# Nanobody variants against a PAAR domain protein

The target is a PAAR domain-containing protein from Burkholderiaceae.

Target sequence: MKSPIRKGDKLQHGGEVSSGSPWTEFLSKPLARKGDDAICDLHGPTVIDEGADHFADRDNKPFALDGHRCACGCQLISSLQNVHIE

Starting nanobody, numbered sequentially along the chain: EVQLVESGGRLVRTGGSLRLSCAASGFTSSIKTMGWFRQAPGKEREVVAAINLELGIIWHADSVKGRFTISRDNAKNTVYLQMNSLKPEDTAVYYCAASRRRRGLNEFEMYWGQGTQVTVSS

Folding the sequences together gives this model.
């Protein structure tokens, strides 16, 4: 599985994810979902526009994964590499 | 209100193995994530492995992938770090950490143990 994105994770050309789940977190940082906000250093405010097919939050928003894109086209970079399911 | 106690750190030779344990006590029902951090002298604390207890997601840092394995014992509120193929650069104080949602707030907070020393000799 590609790694989940959390609030604070970077965009490929700078910037960071600025919102995340009110319920789901990993090491105190909320997991991000399709529809969460980001700030792109190239393109300004944007939203996460991709999410996992079968991995969703309690409100059915798909979790964002490493390499998923924002609406501005820039990819997300996970701070958590090498993730797997127990 | 949450207390974390690490154990198992000691001196070992390069190529050796250790198993660290972290027992959580107190108000543990809201803990969602636990993990292991380490801090070598003169360096910043870094996360080496973590588990999300609700989703069953496990993560390991690149530097320890294939050598370290985080695991848990649900019956005892305990997580473990199995460390194999140890290298001198793994020498550090290892800290257990847990996160939970702050009561009545939309914030998450971290709890830390006191640390256990792991020393890997040449």
């Amino acid at each position: 599985m590609k790694s989940p994105i959390r609030k604070g994770d970077k965009l490929q050309h700078g910037g960071e994810v600025s919102s995340g789940s009110p319920w789901t977190e990993f090491l105190s940082k909320p997991l991000a979902r399709k529809g969460d906000d980001a700030i792109c250093d190239l393109h300004g405010p944007t939203v996460i526009d991709e999410g996992a097919d079968h991995f969703a939050d309690r409100d059915n928003k798909p979790f964002a994964l490493d390499g998923h894109r924002c609406a501005c086209g820039c990819q997300l970079i996970s701070s958590l590499q090498n993730v797997h399911i127990e | 209100e949450v207390q974390l106690v690490e154990s198992g750190g000691r001196l070992v030779r390069t190529g050796g193995s250790l198993r660290l344990s972290c027992a959580a006590s107190g108000f543990t029902s809201s803990i969602k994530t636990m993990g292991w951090f380490r801090q070598a002298p003169g360096k910043e604390r870094e996360v080496v492995a973590a588990i999300n207890l609700e989703l069953g997601i496990i993560w390991h840092a690149d530097s320890v992938k294939g050598r370290f394995t985080i695991s848990r014992d649900n019956a005892k509120n305990t997580v473990y770090l199995q460390m194999n193929s140890l290298k001198p650069e793994d020498t550090a104080v290892y800290y257990c950490a847990a996160s939970r949602r702050r009561r009545g707030l939309n914030e998450f907070e971290m709890y830390w143990g006191q640390g256990t020393q792991v020393t890997v000799s040449s």

All structures and binding outcomes here are computed predictions, with nothing measured in a lab.

1. The first candidate swaps the binder's Ile58 to Val in CDR2. Ile58 forms a backbone hydrogen bond with target His84 and rests against His84 and Glu86. Predicted affinity holds steady, so the starting design remains the current lead. Valine makes the same contacts, which suggests that isoleucine's extra carbon adds little.

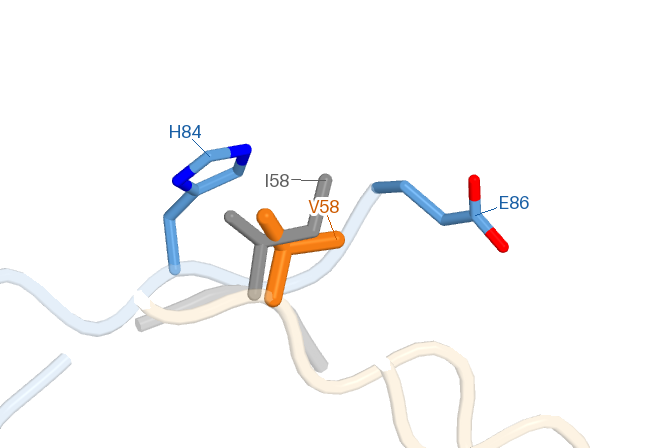
Ile58 to Val, with the old side chain in gray, the new one in orange, and target His84 and Glu86 in blue. The close-ups each come from a single predicted structure, whose polar contacts are dashed; the text goes by what most predictions agree on, which may be fewer bonds.

2. Also in CDR2, Gly56 to Leu adds a side chain where the binder's backbone hydrogen-bonds to that of target Glu86. This candidate is less likely to bind, by the model, and is dropped. No reliable pose emerges. Leucine may crowd the site or resist a backbone shape that glycine adopts easily.

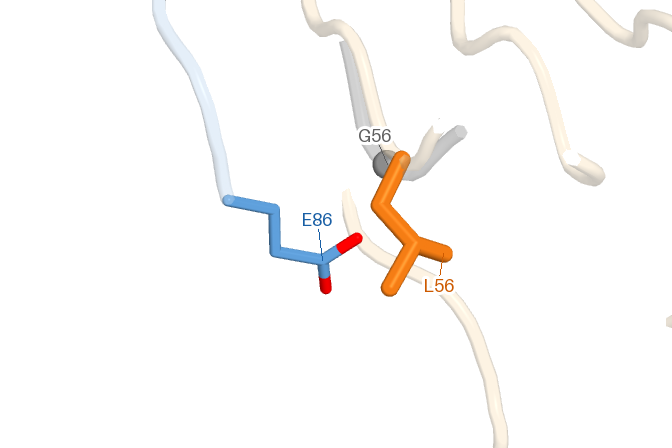
Gly56 to Leu, beside target Glu86.

3. Thr33 to Ile changes a CDR1 residue that hydrogen-bonds to the side chain and backbone of target Glu25 and touches Phe26 and Leu27. Predicted affinity falls, and threonine stays. The model cannot place this variant with confidence. Both side chains are branched, but isoleucine has no hydroxyl, so lost hydrogen bonding is a plausible cause.

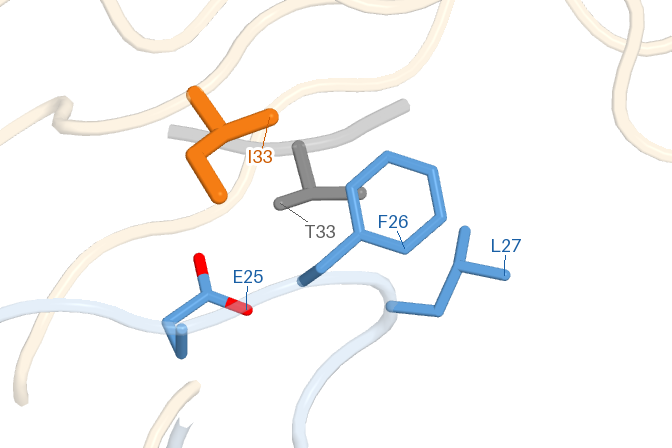
Thr33 to Ile, with target Glu25, Phe26 and Leu27.

4. In CDR3, Phe108 to Trp enlarges a ring that lies against target Trp23, Glu25, Ser28 and Pro30. The candidate is about as likely to bind as the current lead, by the model, and is not kept. Tryptophan packs against Glu25 alone, hinting that phenylalanine's wider contacts are not essential.

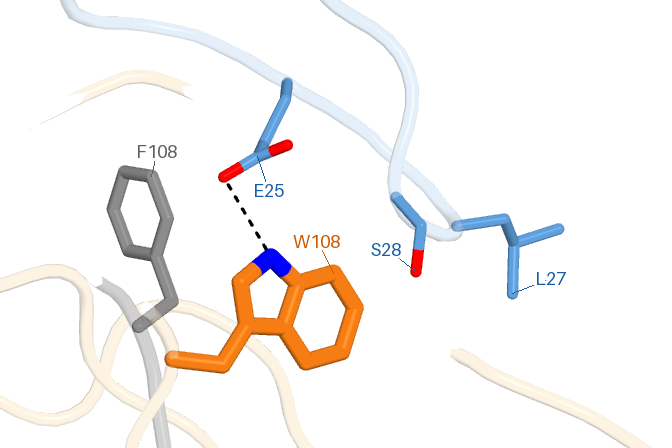
Phe108 to Trp near target Glu25, Leu27 and Ser28, with the old binder overlaid on the new pose.

5. Phe108 to His puts a smaller, more polar binder ring at that same patch around target Glu25. Predicted affinity is essentially unchanged, and phenylalanine stays. Histidine touches Glu25 and hydrogen-bonds to it, while binder Thr33 loses its bonds to that residue. The gain and the loss may cancel.

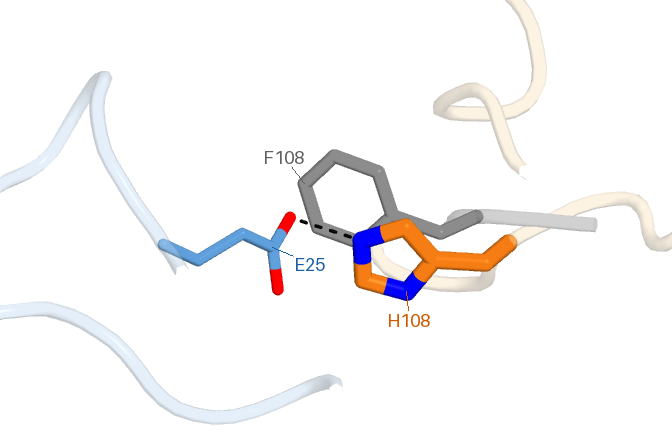
Phe108 to His near target Glu25, with the old binder overlaid on the new pose.

6. Arg101 to Trp replaces a CDR3 residue that hydrogen-bonds to the backbone of target Pro22. The model finds binding about equally likely, so the current lead stands. Tryptophan only grazes Pro22, which suggests that the lost bond contributes little.

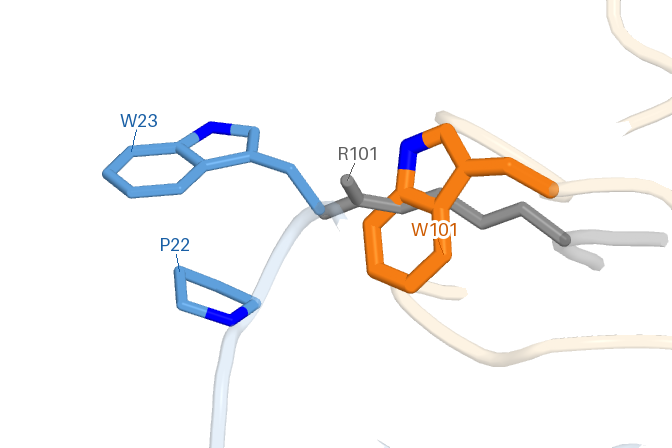
Arg101 to Trp, with target Pro22 and Trp23.

7. Phe108 to Tyr adds a hydroxyl to the binder ring that meets target Trp23, Glu25, Ser28 and Pro30. Predicted affinity falls, and the swap is set aside without a dependable pose. The hydroxyl may sit awkwardly at the ring's tip, but the contacts do not explain why tyrosine fares worse than tryptophan or histidine.

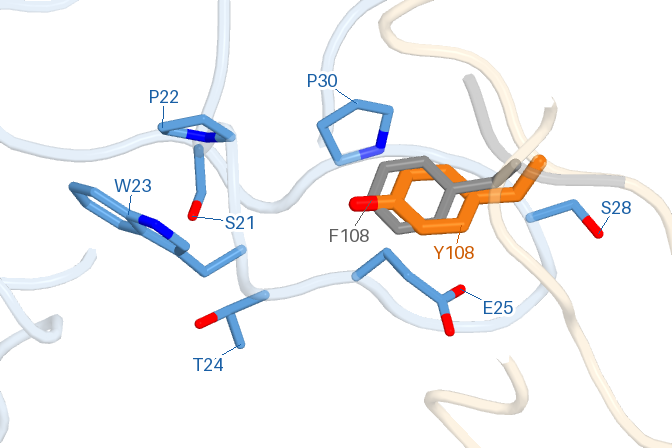
Phe108 to Tyr, with target Ser21 through Glu25, Ser28 and Pro30.

8. Leu55 to Ala shortens a CDR2 side chain that packs against target Thr24 and Phe55. By the model, this candidate is far less likely to bind, so leucine stays. The variant's placement is uncertain. Alanine is probably too short to cover the target's phenylalanine ring, giving up useful hydrophobic burial.

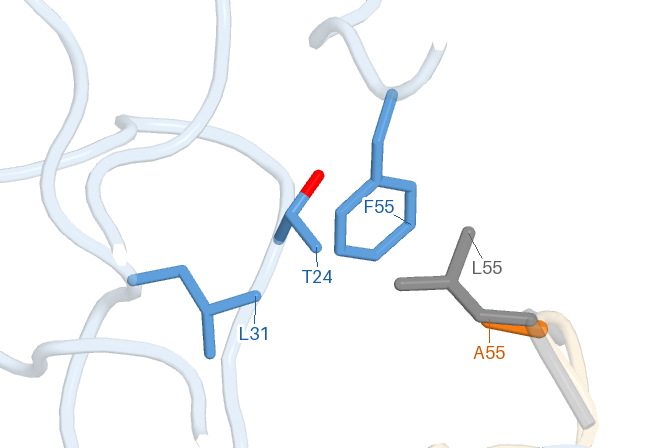
Leu55 to Ala, overlaid on the earlier design's pose, with target Thr24, Leu31 and Phe55.

9. In CDR1, Lys32 to Gln changes a positively charged residue that sits near target Arg58, which is also positive. Predicted affinity rises, and this candidate becomes the current lead. Glutamine hydrogen-bonds to the backbone of target Trp23 and Glu25, while binder Arg101 gains packing against target Pro22 and Trp23. Relief of charge repulsion and the new bonds could both contribute, though this swap cannot separate them.

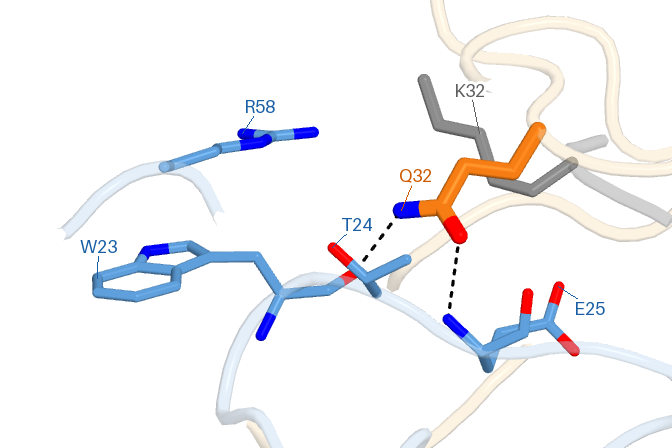
Lys32 to Gln, with target Trp23, Thr24, Glu25 and Arg58.

10. Gly56 to Asn places a polar side chain where the binder's backbone pairs with target Glu86. The result is less likely to bind than the current lead, by the model, and glycine stays. The backbone bond survives, but binder Trp59 loses its bond to target Gln81 and its contact with Leu27. Since leucine also lowers predicted affinity here, the position may need glycine's small size or flexibility.

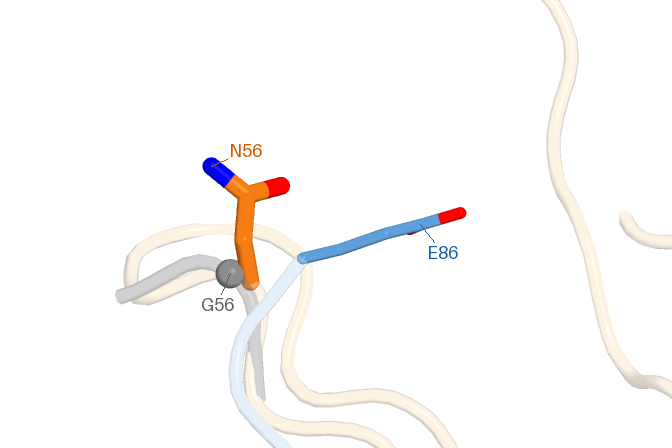
Gly56 to Asn, beside target Glu86.

11. Asn52 to Met alters a CDR2 residue that hydrogen-bonds to the backbone of target Glu25 and touches Phe26. Predicted affinity falls, leaving the current lead in place. Methionine contacts target Phe26 and Leu31 but loses the hydrogen bond, and the salt bridge from binder Glu54 to target Arg58 disappears. The added nonpolar contact apparently cannot make up for these polar ones.

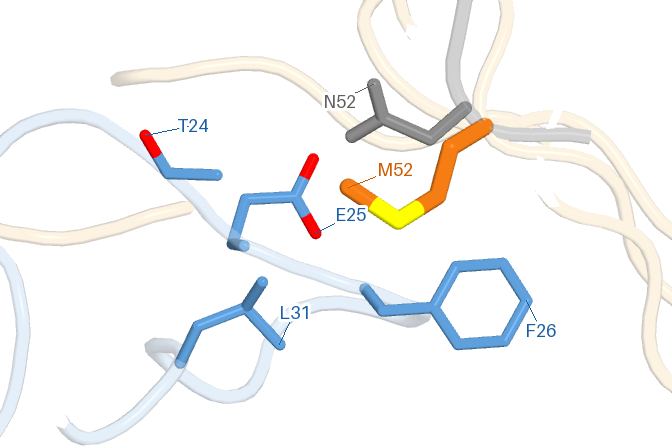
Asn52 to Met, with target Thr24, Glu25, Phe26 and Leu31.

12. Ile57 to Glu brings a charge to a CDR2 position that rests against target Phe26 and Phe55. Predicted affinity falls sharply, and the swap is discarded. The model settles on no trustworthy pose. A likely reason is the cost of pulling a carboxylate out of water and setting it against aromatic rings that cannot balance its charge.

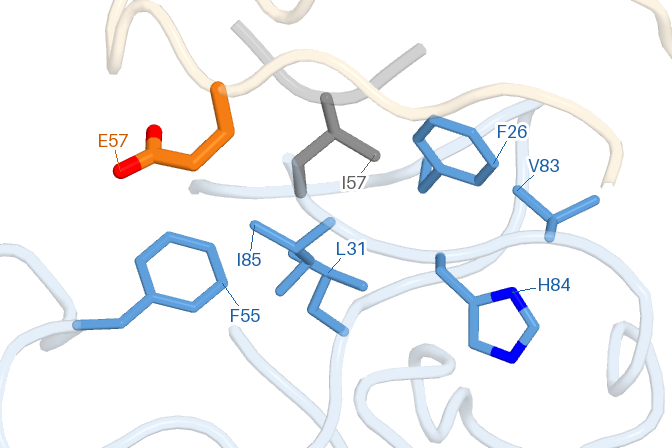
Ile57 to Glu, with target Phe26, Leu31, Phe55 and Val83 through Ile85.

13. Ile57 to Leu moves the branch point of the same binder side chain beside target Phe26 and Phe55. This candidate is more likely to bind, by the model, and takes over as the current lead, carrying Gln32 with it. Leucine keeps both aromatic contacts and also reaches target Val83, so it may fill this hydrophobic patch better. The gain comes even though binder His60, Asp62 and Lys65 lose their hydrogen bonds to target Asn82.

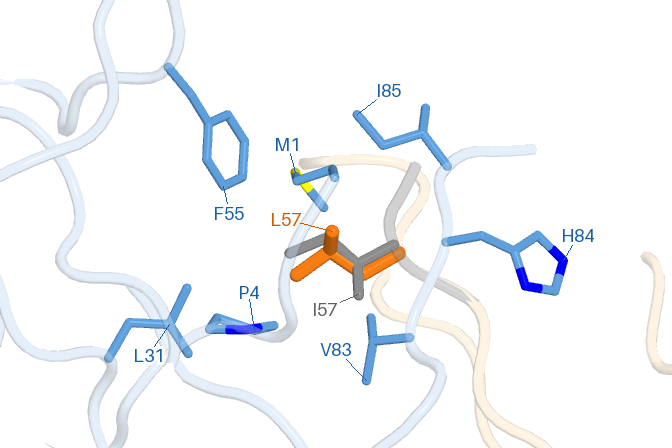
Ile57 to Leu, with target residues including Leu31, Phe55 and Val83.

14. In CDR3, Asn106 to Tyr puts a large ring at a position with no consistent target contact. Predicted affinity stays level, and the swap is not carried forward. Tyrosine does reach target Ser21 and Pro22, but extra contact there seems to bring little net benefit.

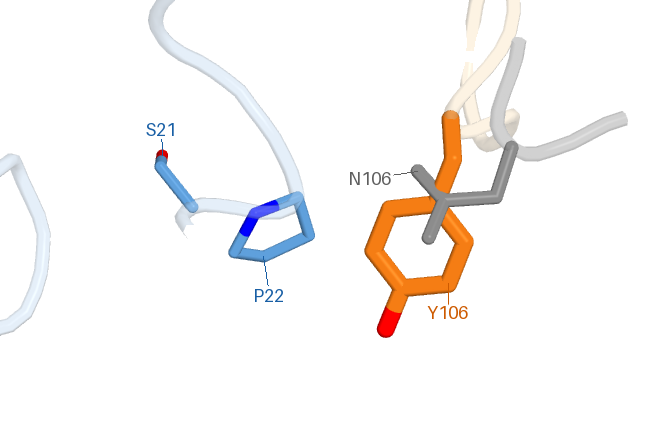
Asn106 to Tyr, with target Ser21 and Pro22.

15. Asn106 to Ser shrinks that same binder residue, which has no lasting hold on the target. Binding is about as likely as before, by the model, and asparagine stays. Serine finds no stable partner either. Together with tyrosine, it suggests a position that tolerates quite different side chains.

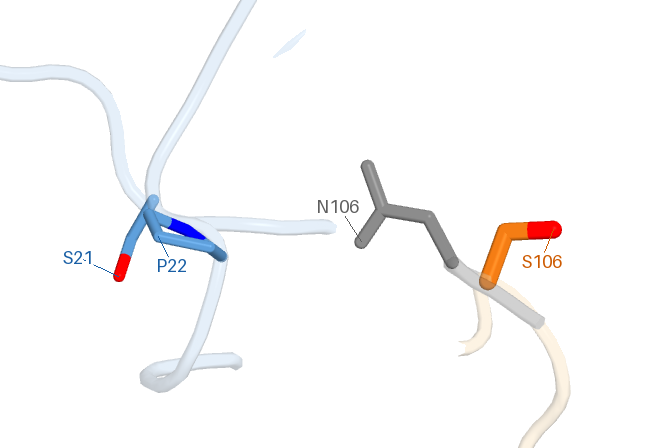
Asn106 to Ser, with target Ser21 and Pro22.

16. Ala50 to Pro introduces a rigid ring at a CDR2 position touching target Phe26 and Leu27. There is no clear shift in predicted affinity, so the current lead is retained. Proline touches the same residues, and either compact, nonpolar side chain appears to fit.

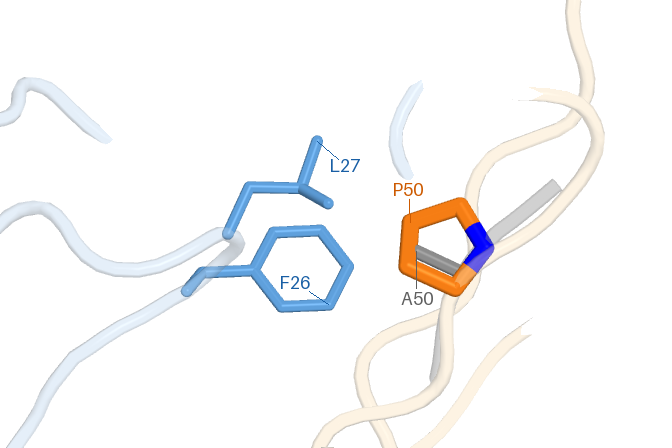
Ala50 to Pro, with target Phe26 and Leu27.

17. Asn52 to His replaces the CDR2 amide that hydrogen-bonds to the backbone of target Glu25 and lies against Phe26. Predicted affinity rises, making this the current lead. Histidine keeps both interactions, and binder Thr33 and Ser99 gain bonds to the backbones of target Leu27 and Ser28, respectively. Its ring may pack better than asparagine while preserving the bond that methionine loses, though its own contacts do not settle the reason.

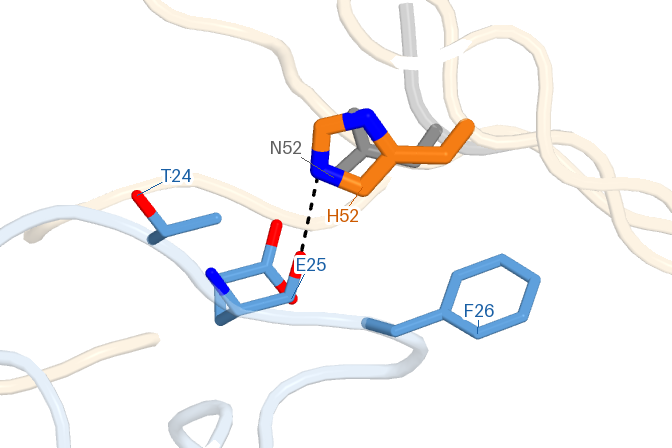
Asn52 to His, with target Thr24, Glu25 and Phe26.

The best design in this ranked series combines Lys32 to Gln, Ile57 to Leu and Asn52 to His. By the model, it is far more likely to bind than the starting nanobody, and its interface is predicted with confidence.

Final sequence: EVQLVESGGRLVRTGGSLRLSCAASGFTSSIQTMGWFRQAPGKEREVVAAIHLELGLIWHADSVKGRFTISRDNAKNTVYLQMNSLKPEDTAVYYCAASRRRRGLNEFEMYWGQGTQVTVSS

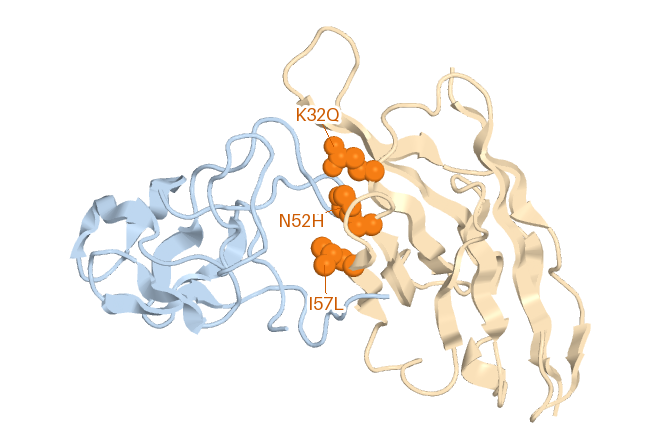
The final complex, with the target in pale blue, the binder in pale orange, and side chains that differ from the start as orange spheres.

The predictions favor a binder that meets this target's loops with hydrophobic packing and hydrogen bonds to their backbone. CDR2 supplies much of the packing: binder Leu55 covers target Phe55, binder Leu57 meets target Phe26, Phe55 and Val83, and binder Trp59, never varied here, lies against target Phe26, Leu80 and Val83. Alongside them, binder positions 56 and 58 pair with the backbone of target Glu86 and His84, with glycine preferred at 56 and either isoleucine or valine accepted at 58.

Around target Glu25, the model prefers side chains that can hydrogen-bond: glutamine at binder position 32, threonine at 33 and histidine at 52. Binder positions 50, 101 and 106 tolerate the swaps tried, and 108 accepts phenylalanine, tryptophan or histidine.

The largest predicted losses come from trimming binder position 55 to alanine or putting a negative charge at 57. The predictions also argue against nonpolar replacements at binder positions 33 and 52, added bulk at 56, tyrosine at 108, and a lysine at 32 beside the target's Arg58.